Researcher: The target is 40S ribosomal protein S19 from Euryarchaeota: MQKRQIDIVKNHILRRFLNKTMIGMNYVNRQNIHVKKIGGDIVQKAIDELIKDGFLETHHKDCISINPRMLKSIGEHLEKS

The starting antibody Fv is: VH: QVQLQESGPGLVKPSETLSLTCTVSGFSVSGYDLHWVRQAPGKGLEWLGVIEDDGDTSYNTPFTSRLTISVDTSKNQFSLKLSSVTAADTAVYYCARQDRGALDHWGQGTLVTVSS VL: EIVLTQSPDFQSVTPKEKVTITCRASQSVSYNLHWYQQKPDQSPKLLIKHISILASGIPSRFSGSGSGTDFTLTINSLEAEDAATYYCQQRYSDPWTFGQGTKLEIK

Predicted starting complex, target first:
Amino acid sequence: MQKRQIDIVKNHILRRFLNKTMIGMNYVNRQNIHVKKIGGDIVQKAIDELIKDGFLETHHKDCISINPRMLKSIGEHLEKS
Amino acid sequence: QVQLQESGPGLVKPSETLSLTCTVSGFSVSGYDLHWVRQAPGKGLEWLGVIEDDGDTSYNTPFTSRLTISVDTSKNQFSLKLSSVTAADTAVYYCARQDRGALDHWGQGTLVTVSS
Amino acid sequence: EIVLTQSPDFQSVTPKEKVTITCRASQSVSYNLHWYQQKPDQSPKLLIKHISILASGIPSRFSGSGSGTDFTLTINSLEAEDAATYYCQQRYSDPWTFGQGTKLEIK
């Protein structure tokens, strides 16, 4: 069974955010998020799902970062992936 | 098993280039941010730089003109070159993998001595 | 550059005692504060990530706490194998920086 493409993109975004310290008040504009060989519409949908999951939080409508309260849960999620 | 191993000459002459290779196993170099850290004898840890999974590099300020970090995905290796070395560059050099913001695996370290 | 200042530089401790090591950052590092353990003649080992999350395989006697600029590593019942140098480290801002280290010895 193949993973959905959007799940792969979601995990890539989470790893990048953790690696780039985009946690809590260190946020970035979601329109600046790009993933090689992935369309912008899929990237933005992946961001929406991560917000719905609670893994990302929003700032000023268009900015996002890792939800610090979910750091342990995100780590556990990525270890399963 | 995730493993990293540094290799290269243990002795380098002043003004020459220090060249080290980190060979990794248990993961692909193309999937992680990869770091070099050094430790002068009896001193603390000093971050040298990183090569990111997309190939971008960032170097600590004192080393920006002398340091090159590169990756060879076909050999599953990444490398450090530090030019124009002096005795101040004598240290144990570590390669390390970044996973989710922290350096979760380190090599064993290799001592490089800069001496005539 | 963010300077991390650890306290104390050195501590001689009796087994089974509680040990506290502090790390103070020159400015906020948010959640990007990690702890490493380095035993004599060994490479560093990740101990705690993001202030308080134990790395895999690390005993529960280790814990981390703090926020903003002030952070603490605690060993609740010291064992002889915990003799090592401990470093805090931040990556909130480039360059990555380490504290100067805290050396723990037994006795």

Where is the site?

Modeller: It spans the target's helical residues Arg15, Leu18, Asn19, Lys20, Leu71, Lys72 and Leu78, and loop residues Thr21, Ile23 and Pro68. Antibody residues are marked HC (heavy chain) or LC (light chain) and numbered sequentially along each chain; unmarked residues are the target's. All structures and binding changes here are computed, with no measurement to confirm them.

Researcher: What does HC R100L do?

Modeller: The starting pose is uncertain, so HC Arg100, in CDR-H3, has no assignable partners. Predicted affinity hardly moves, the pose stays unresolved, and the start remains the parent sequence.

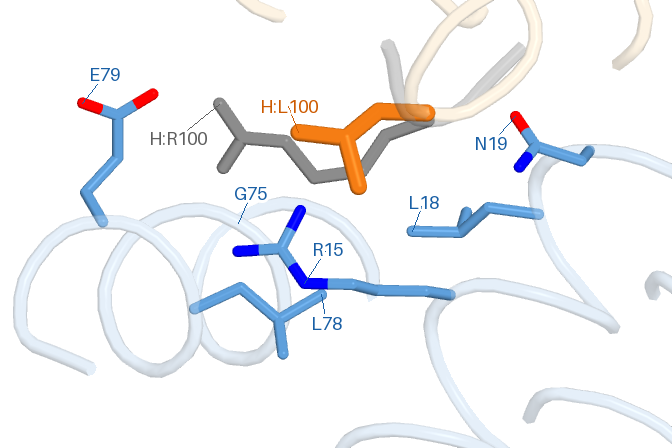
HC R100L near Arg15, Leu18 and Leu78, with the old side chain gray, the new orange and target residues blue. Throughout, dashed lines are the polar contacts of just the one model drawn; the description keeps to bonds found in a majority of the models.

Researcher: And HC R100W+G101Q?

Modeller: Neither original residue can be placed reliably. This candidate is a poorer predicted binder, with no trustworthy contacts to explain why.

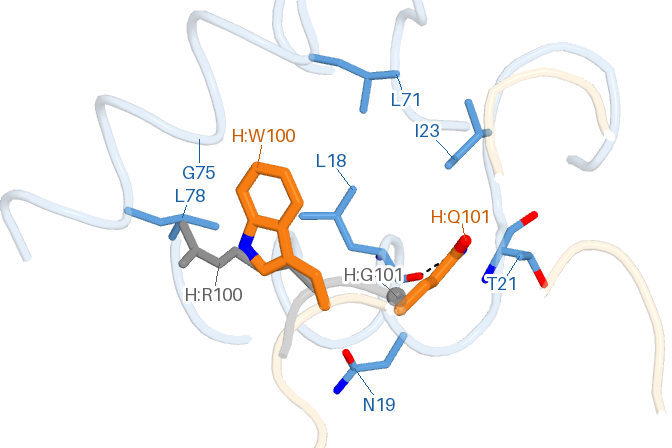
HC R100W+G101Q with Leu18, Asn19 and Leu71.

Researcher: What about LC Y31W, in CDR-L1?

Modeller: The tyrosine's partners are likewise unknown. The larger ring is expected to hurt, but the pose is too uncertain to suggest a cause.

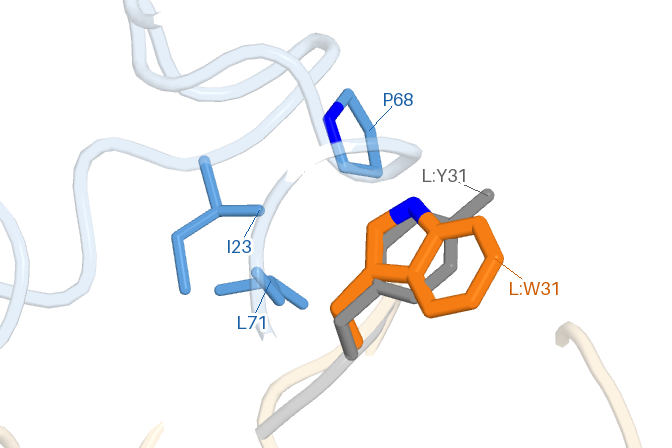
LC Y31W with Ile23, Pro68 and Leu71.

Researcher: How does HC E52Y+R100N fare?

Modeller: It replaces charged CDR-H2 and CDR-H3 residues whose contacts are undefined. Predicted affinity decreases, again without a dependable structure.

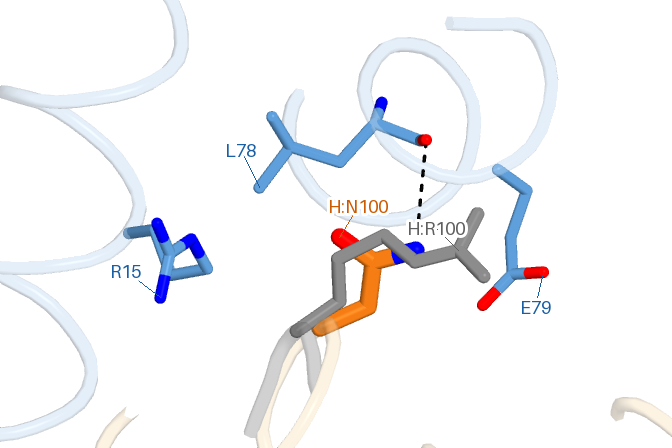
HC R100N with Arg15, Leu78 and Glu79, the old binder superimposed on the new pose.

Researcher: And LC R91L, in CDR-L3?

Modeller: The arginine has no reliable placement. The mutation is predicted to stabilize the complex and enters the parent sequence. A pose now emerges, with the leucine just grazing Thr21, so removing the long cationic side chain may matter more than any new contact.

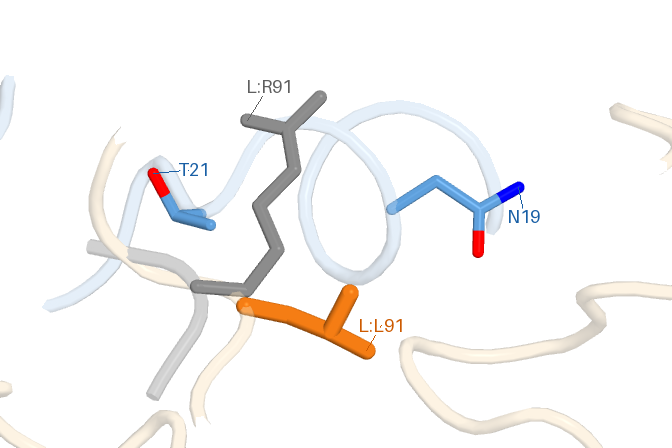
LC R91L with Asn19 and Thr21.

Researcher: What happens with HC Q98L?

Modeller: This CDR-H3 glutamine lies against Asn19 and hydrogen-bonds to its backbone. Predicted affinity increases, and the mutation is kept. Leucine loses the bond but retains the packing, while HC Asp33 gains a salt bridge to Lys20. A nonpolar residue here may seat the neighboring loops better.

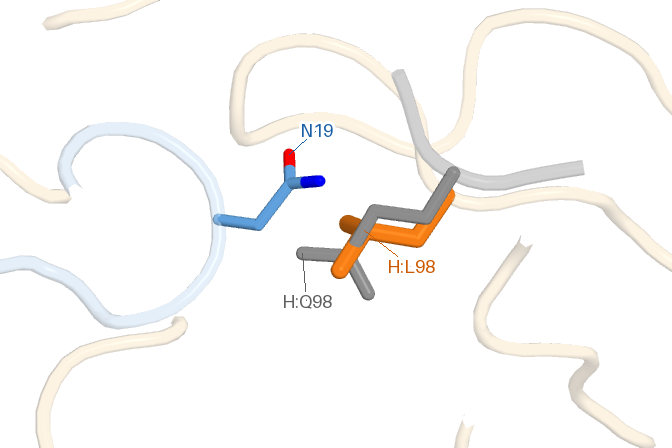
HC Q98L with Asn19.

Researcher: And HC R100L + LC W96K?

Modeller: HC Arg100 contacts Arg15, Leu18 and Leu78, pairs with Glu79, and hydrogen-bonds to Asn19 through its backbone. LC Trp96 has no lasting target contact. This candidate is a far better predicted binder and becomes the parent sequence. The leucine keeps the packing and backbone bond, giving up the salt bridge but plausibly relieving repulsion from Arg15. LC Lys96 makes no steady contact either. Still, HC R100L alone changed little in the starting antibody, so neither mutation can take sole credit.

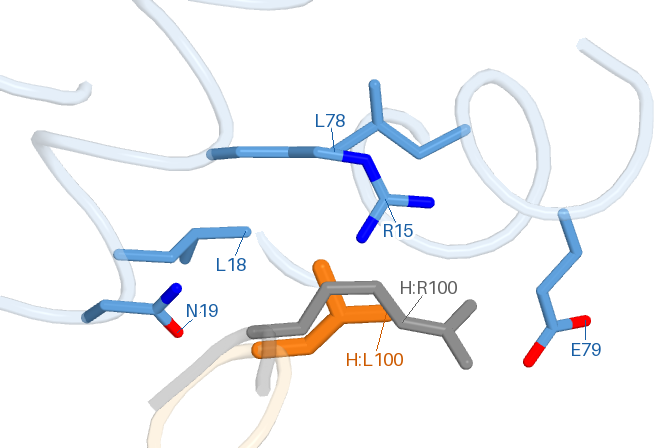
HC R100L with Arg15, Leu18, Asn19, Leu78 and Glu79.

Researcher: What of LC L91I?

Modeller: The leucine only brushes Thr21. Predicted affinity is essentially unchanged, so leucine stays. Isoleucine rests more fully against Thr21, apparently to little benefit.

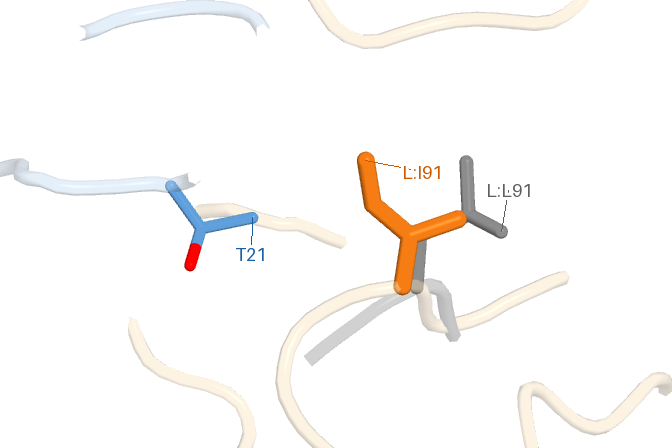
LC L91I with Thr21.

Researcher: How about HC G101Y + LC H50Y?

Modeller: The glycine's backbone hydrogen-bonds to Asn19, and the CDR-L2 histidine touches Leu71. The pair is predicted to destabilize the complex severely, and the pose becomes uncertain. There may be no room for a ring at HC 101, though either mutation could be responsible.

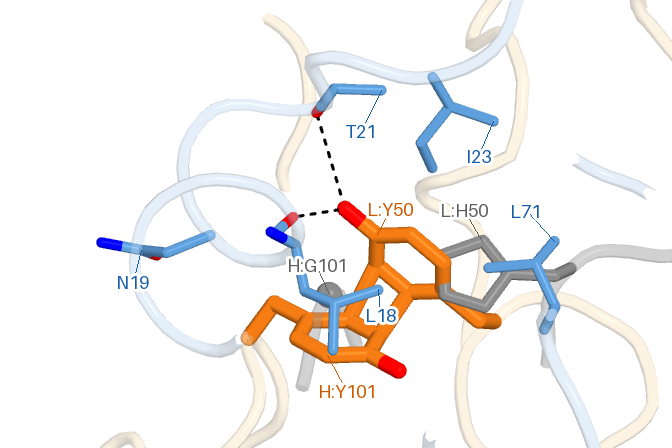
HC G101Y + LC H50Y with Leu18, Asn19 and Leu71.

Researcher: And HC D99T+G101L?

Modeller: HC Asp99 forms a salt bridge with Arg15, near the glycine's bond to Asn19. This is computed to be highly unfavorable. No reliable pose remains, so crowding at HC 101 is again only a guess.

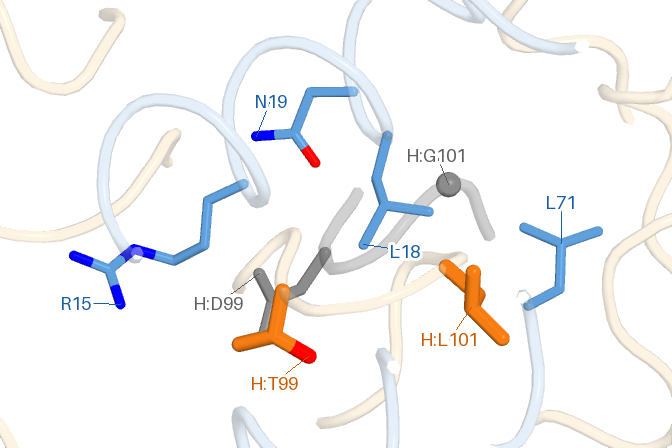
HC D99T+G101L with Arg15, Leu18 and Asn19.

Researcher: What does HC D53W do?

Modeller: This CDR-H2 aspartate pairs with Lys20. Predicted affinity decreases. Tryptophan reaches His12 instead, while HC Asp33 also loses Lys20 and HC Leu100 loses its backbone bond to Asn19. Aromatic packing seems a poor trade for that polar network.

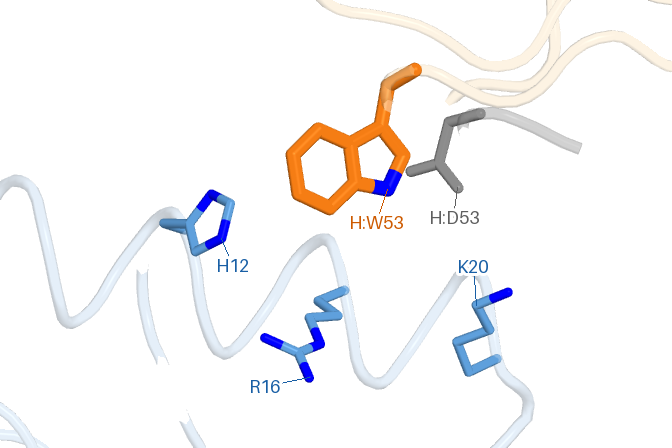
HC D53W with His12, Arg16 and Lys20.

Researcher: And HC S58N+L98Q?

Modeller: The serine has no persistent target contact, and the leucine sits against Asn19. The candidate is a much poorer predicted binder. HC Asn58 finds no steady partner, the glutamine regains its bond to Asn19's backbone, and LC Asn32 and LC Tyr92 gain interactions with Thr21. Those gains don't explain the loss; undoing HC Q98L is the likelier cause.

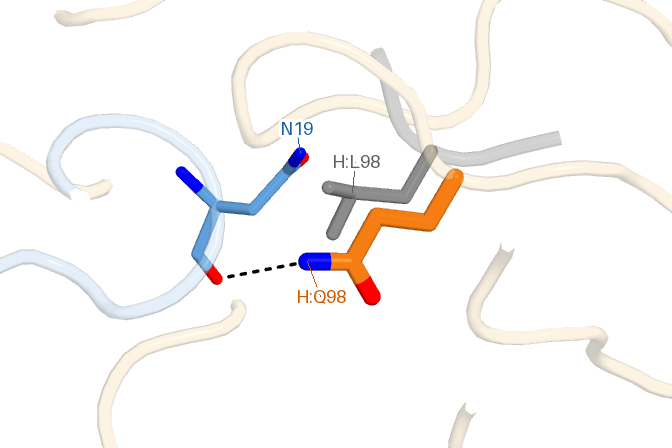
HC L98Q with Asn19.

Researcher: What about HC D99Y+L100D?

Modeller: The aspartate pairs with Arg15, and the leucine nestles among Arg15, Leu18 and Leu78. Predicted affinity decreases sharply. HC Tyr99 hydrogen-bonds to Arg15, while HC Asp100 takes over the salt bridge but loses Leu78. Stripping water from a carboxylate beside nonpolar Leu18 may cost more than the ion pair returns, although the two mutations aren't separated.

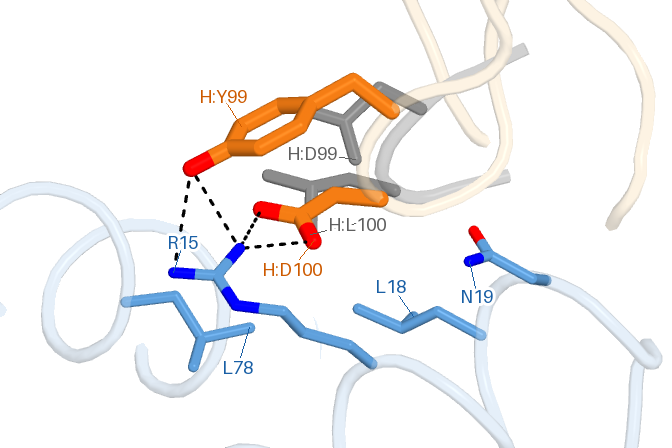
HC D99Y+L100D with Arg15, Leu18 and Leu78.

Researcher: And LC N32H?

Modeller: This CDR-L1 asparagine leans on Thr21. The mutation is expected to hurt. Histidine touches both Thr21 and Ile23, so the contacts offer no clear explanation.

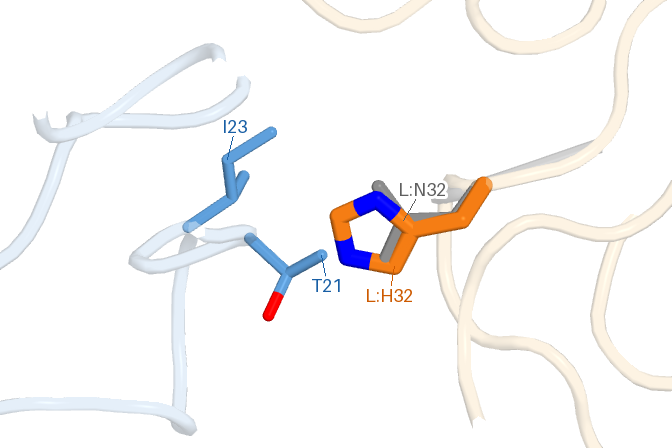
LC N32H with Thr21 and Ile23.

Researcher: How does HC L100I compare?

Modeller: Leucine contacts Arg15, Leu18 and Leu78, with its backbone bonded to Asn19. The swap is computed to be about neutral and isn't adopted. Isoleucine keeps only Leu78 and the backbone bond, but a new salt bridge from LC Lys49 to Glu79 may compensate.

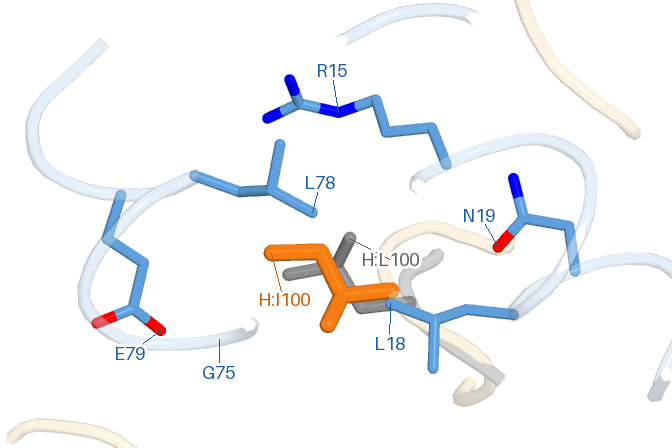
HC L100I with Arg15, Leu18, Asn19, Leu78 and Glu79.

Researcher: And HC D99G?

Modeller: That removes the salt bridge to Arg15. Predicted affinity holds about level, and the parent sequence stands. Glycine scarcely reaches Asn19, and HC Leu100 also loses Arg15, suggesting that engaging this arginine adds little overall.

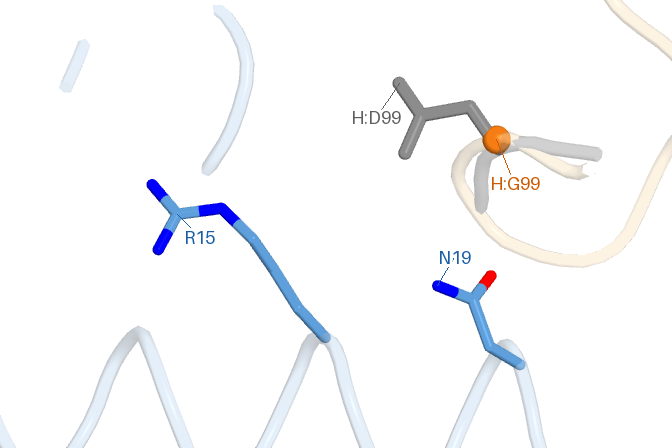
HC D99G with Arg15 and Asn19.

Researcher: What does HC L98Q do alone?

Modeller: It replaces the leucine resting on Asn19, and is predicted to destabilize the complex greatly, even without HC S58N. Glutamine holds no steady contact here. LC Asn32 and LC His50 gain hydrogen bonds to Thr21 and Leu18's backbone, respectively, but HC Asp33, HC Glu52 and HC Asp53 all lose their bridges to Lys20. Leucine may help position those acids, though the double mutant suffered without losing the bridges, so that is at most part of the reason.

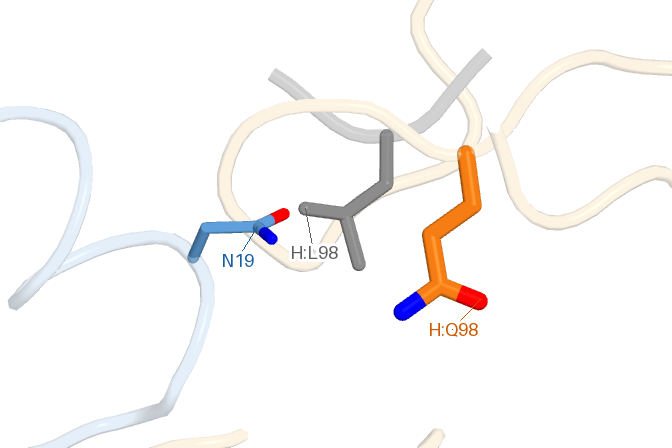
HC L98Q with Asn19.

Researcher: And HC L98H?

Modeller: The same leucine contact with Asn19 is at stake. Histidine is computed to be unfavorable. It still meets Asn19, but HC Asp53 loses Lys20 and HC Leu100 loses Leu18, despite new contacts elsewhere with Glu79 and Thr21. A polar residue here probably shifts how the antibody sits.

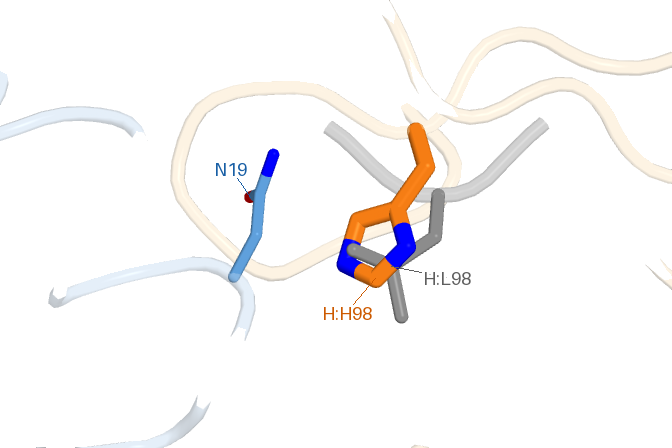
HC L98H with Asn19.

Researcher: Which candidate is best overall?

Modeller: The one carrying HC Q98L+R100L and LC R91L+W96K, a far better predicted binder than the start, with a confidently modelled interface: VH: QVQLQESGPGLVKPSETLSLTCTVSGFSVSGYDLHWVRQAPGKGLEWLGVIEDDGDTSYNTPFTSRLTISVDTSKNQFSLKLSSVTAADTAVYYCARLDLGALDHWGQGTLVTVSS VL: EIVLTQSPDFQSVTPKEKVTITCRASQSVSYNLHWYQQKPDQSPKLLIKHISILASGIPSRFSGSGSGTDFTLTINSLEAEDAATYYCQQLYSDPKTFGQGTKLEIK

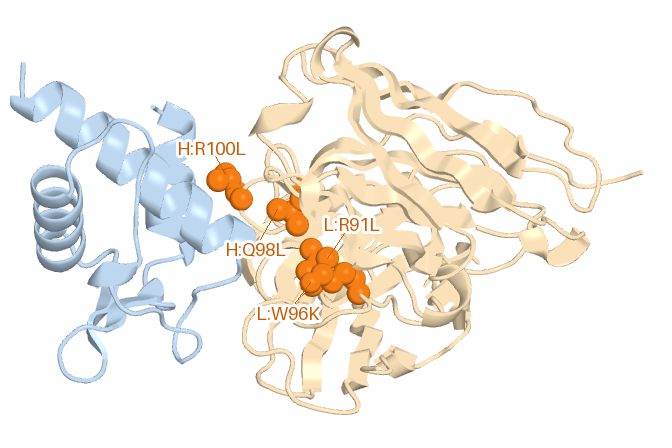
The final complex, with the target pale blue, the binder pale orange and mutated side chains as orange spheres.

Researcher: So what does this target want from a binder?

Modeller: The predictions favor aliphatic side chains in CDR-H3: leucine at HC 98 against Asn19, and leucine or isoleucine at HC 100 against Leu78. The backbones of HC 100 and HC Gly101 hydrogen-bond to Asn19, while the acids HC Asp33, HC Glu52 and HC Asp53 surround Lys20. The bridge from HC Asp99 to Arg15 looks dispensable.

On the other chain, LC Tyr31 covers Ile23, Pro68 and Leu71, LC Asn32 meets Thr21, LC His50 touches Leu71, and LC Ile53 touches Leu71 and Lys72. Leucine or isoleucine suits LC 91, while LC Lys96's own contribution is unknown.

The predictions argue against polar residues at HC 98, tryptophan at HC 53 or LC 31, and histidine at LC 32. Aspartate at HC 100 and bulk at HC 101 also look unfavorable, though only paired mutations support that.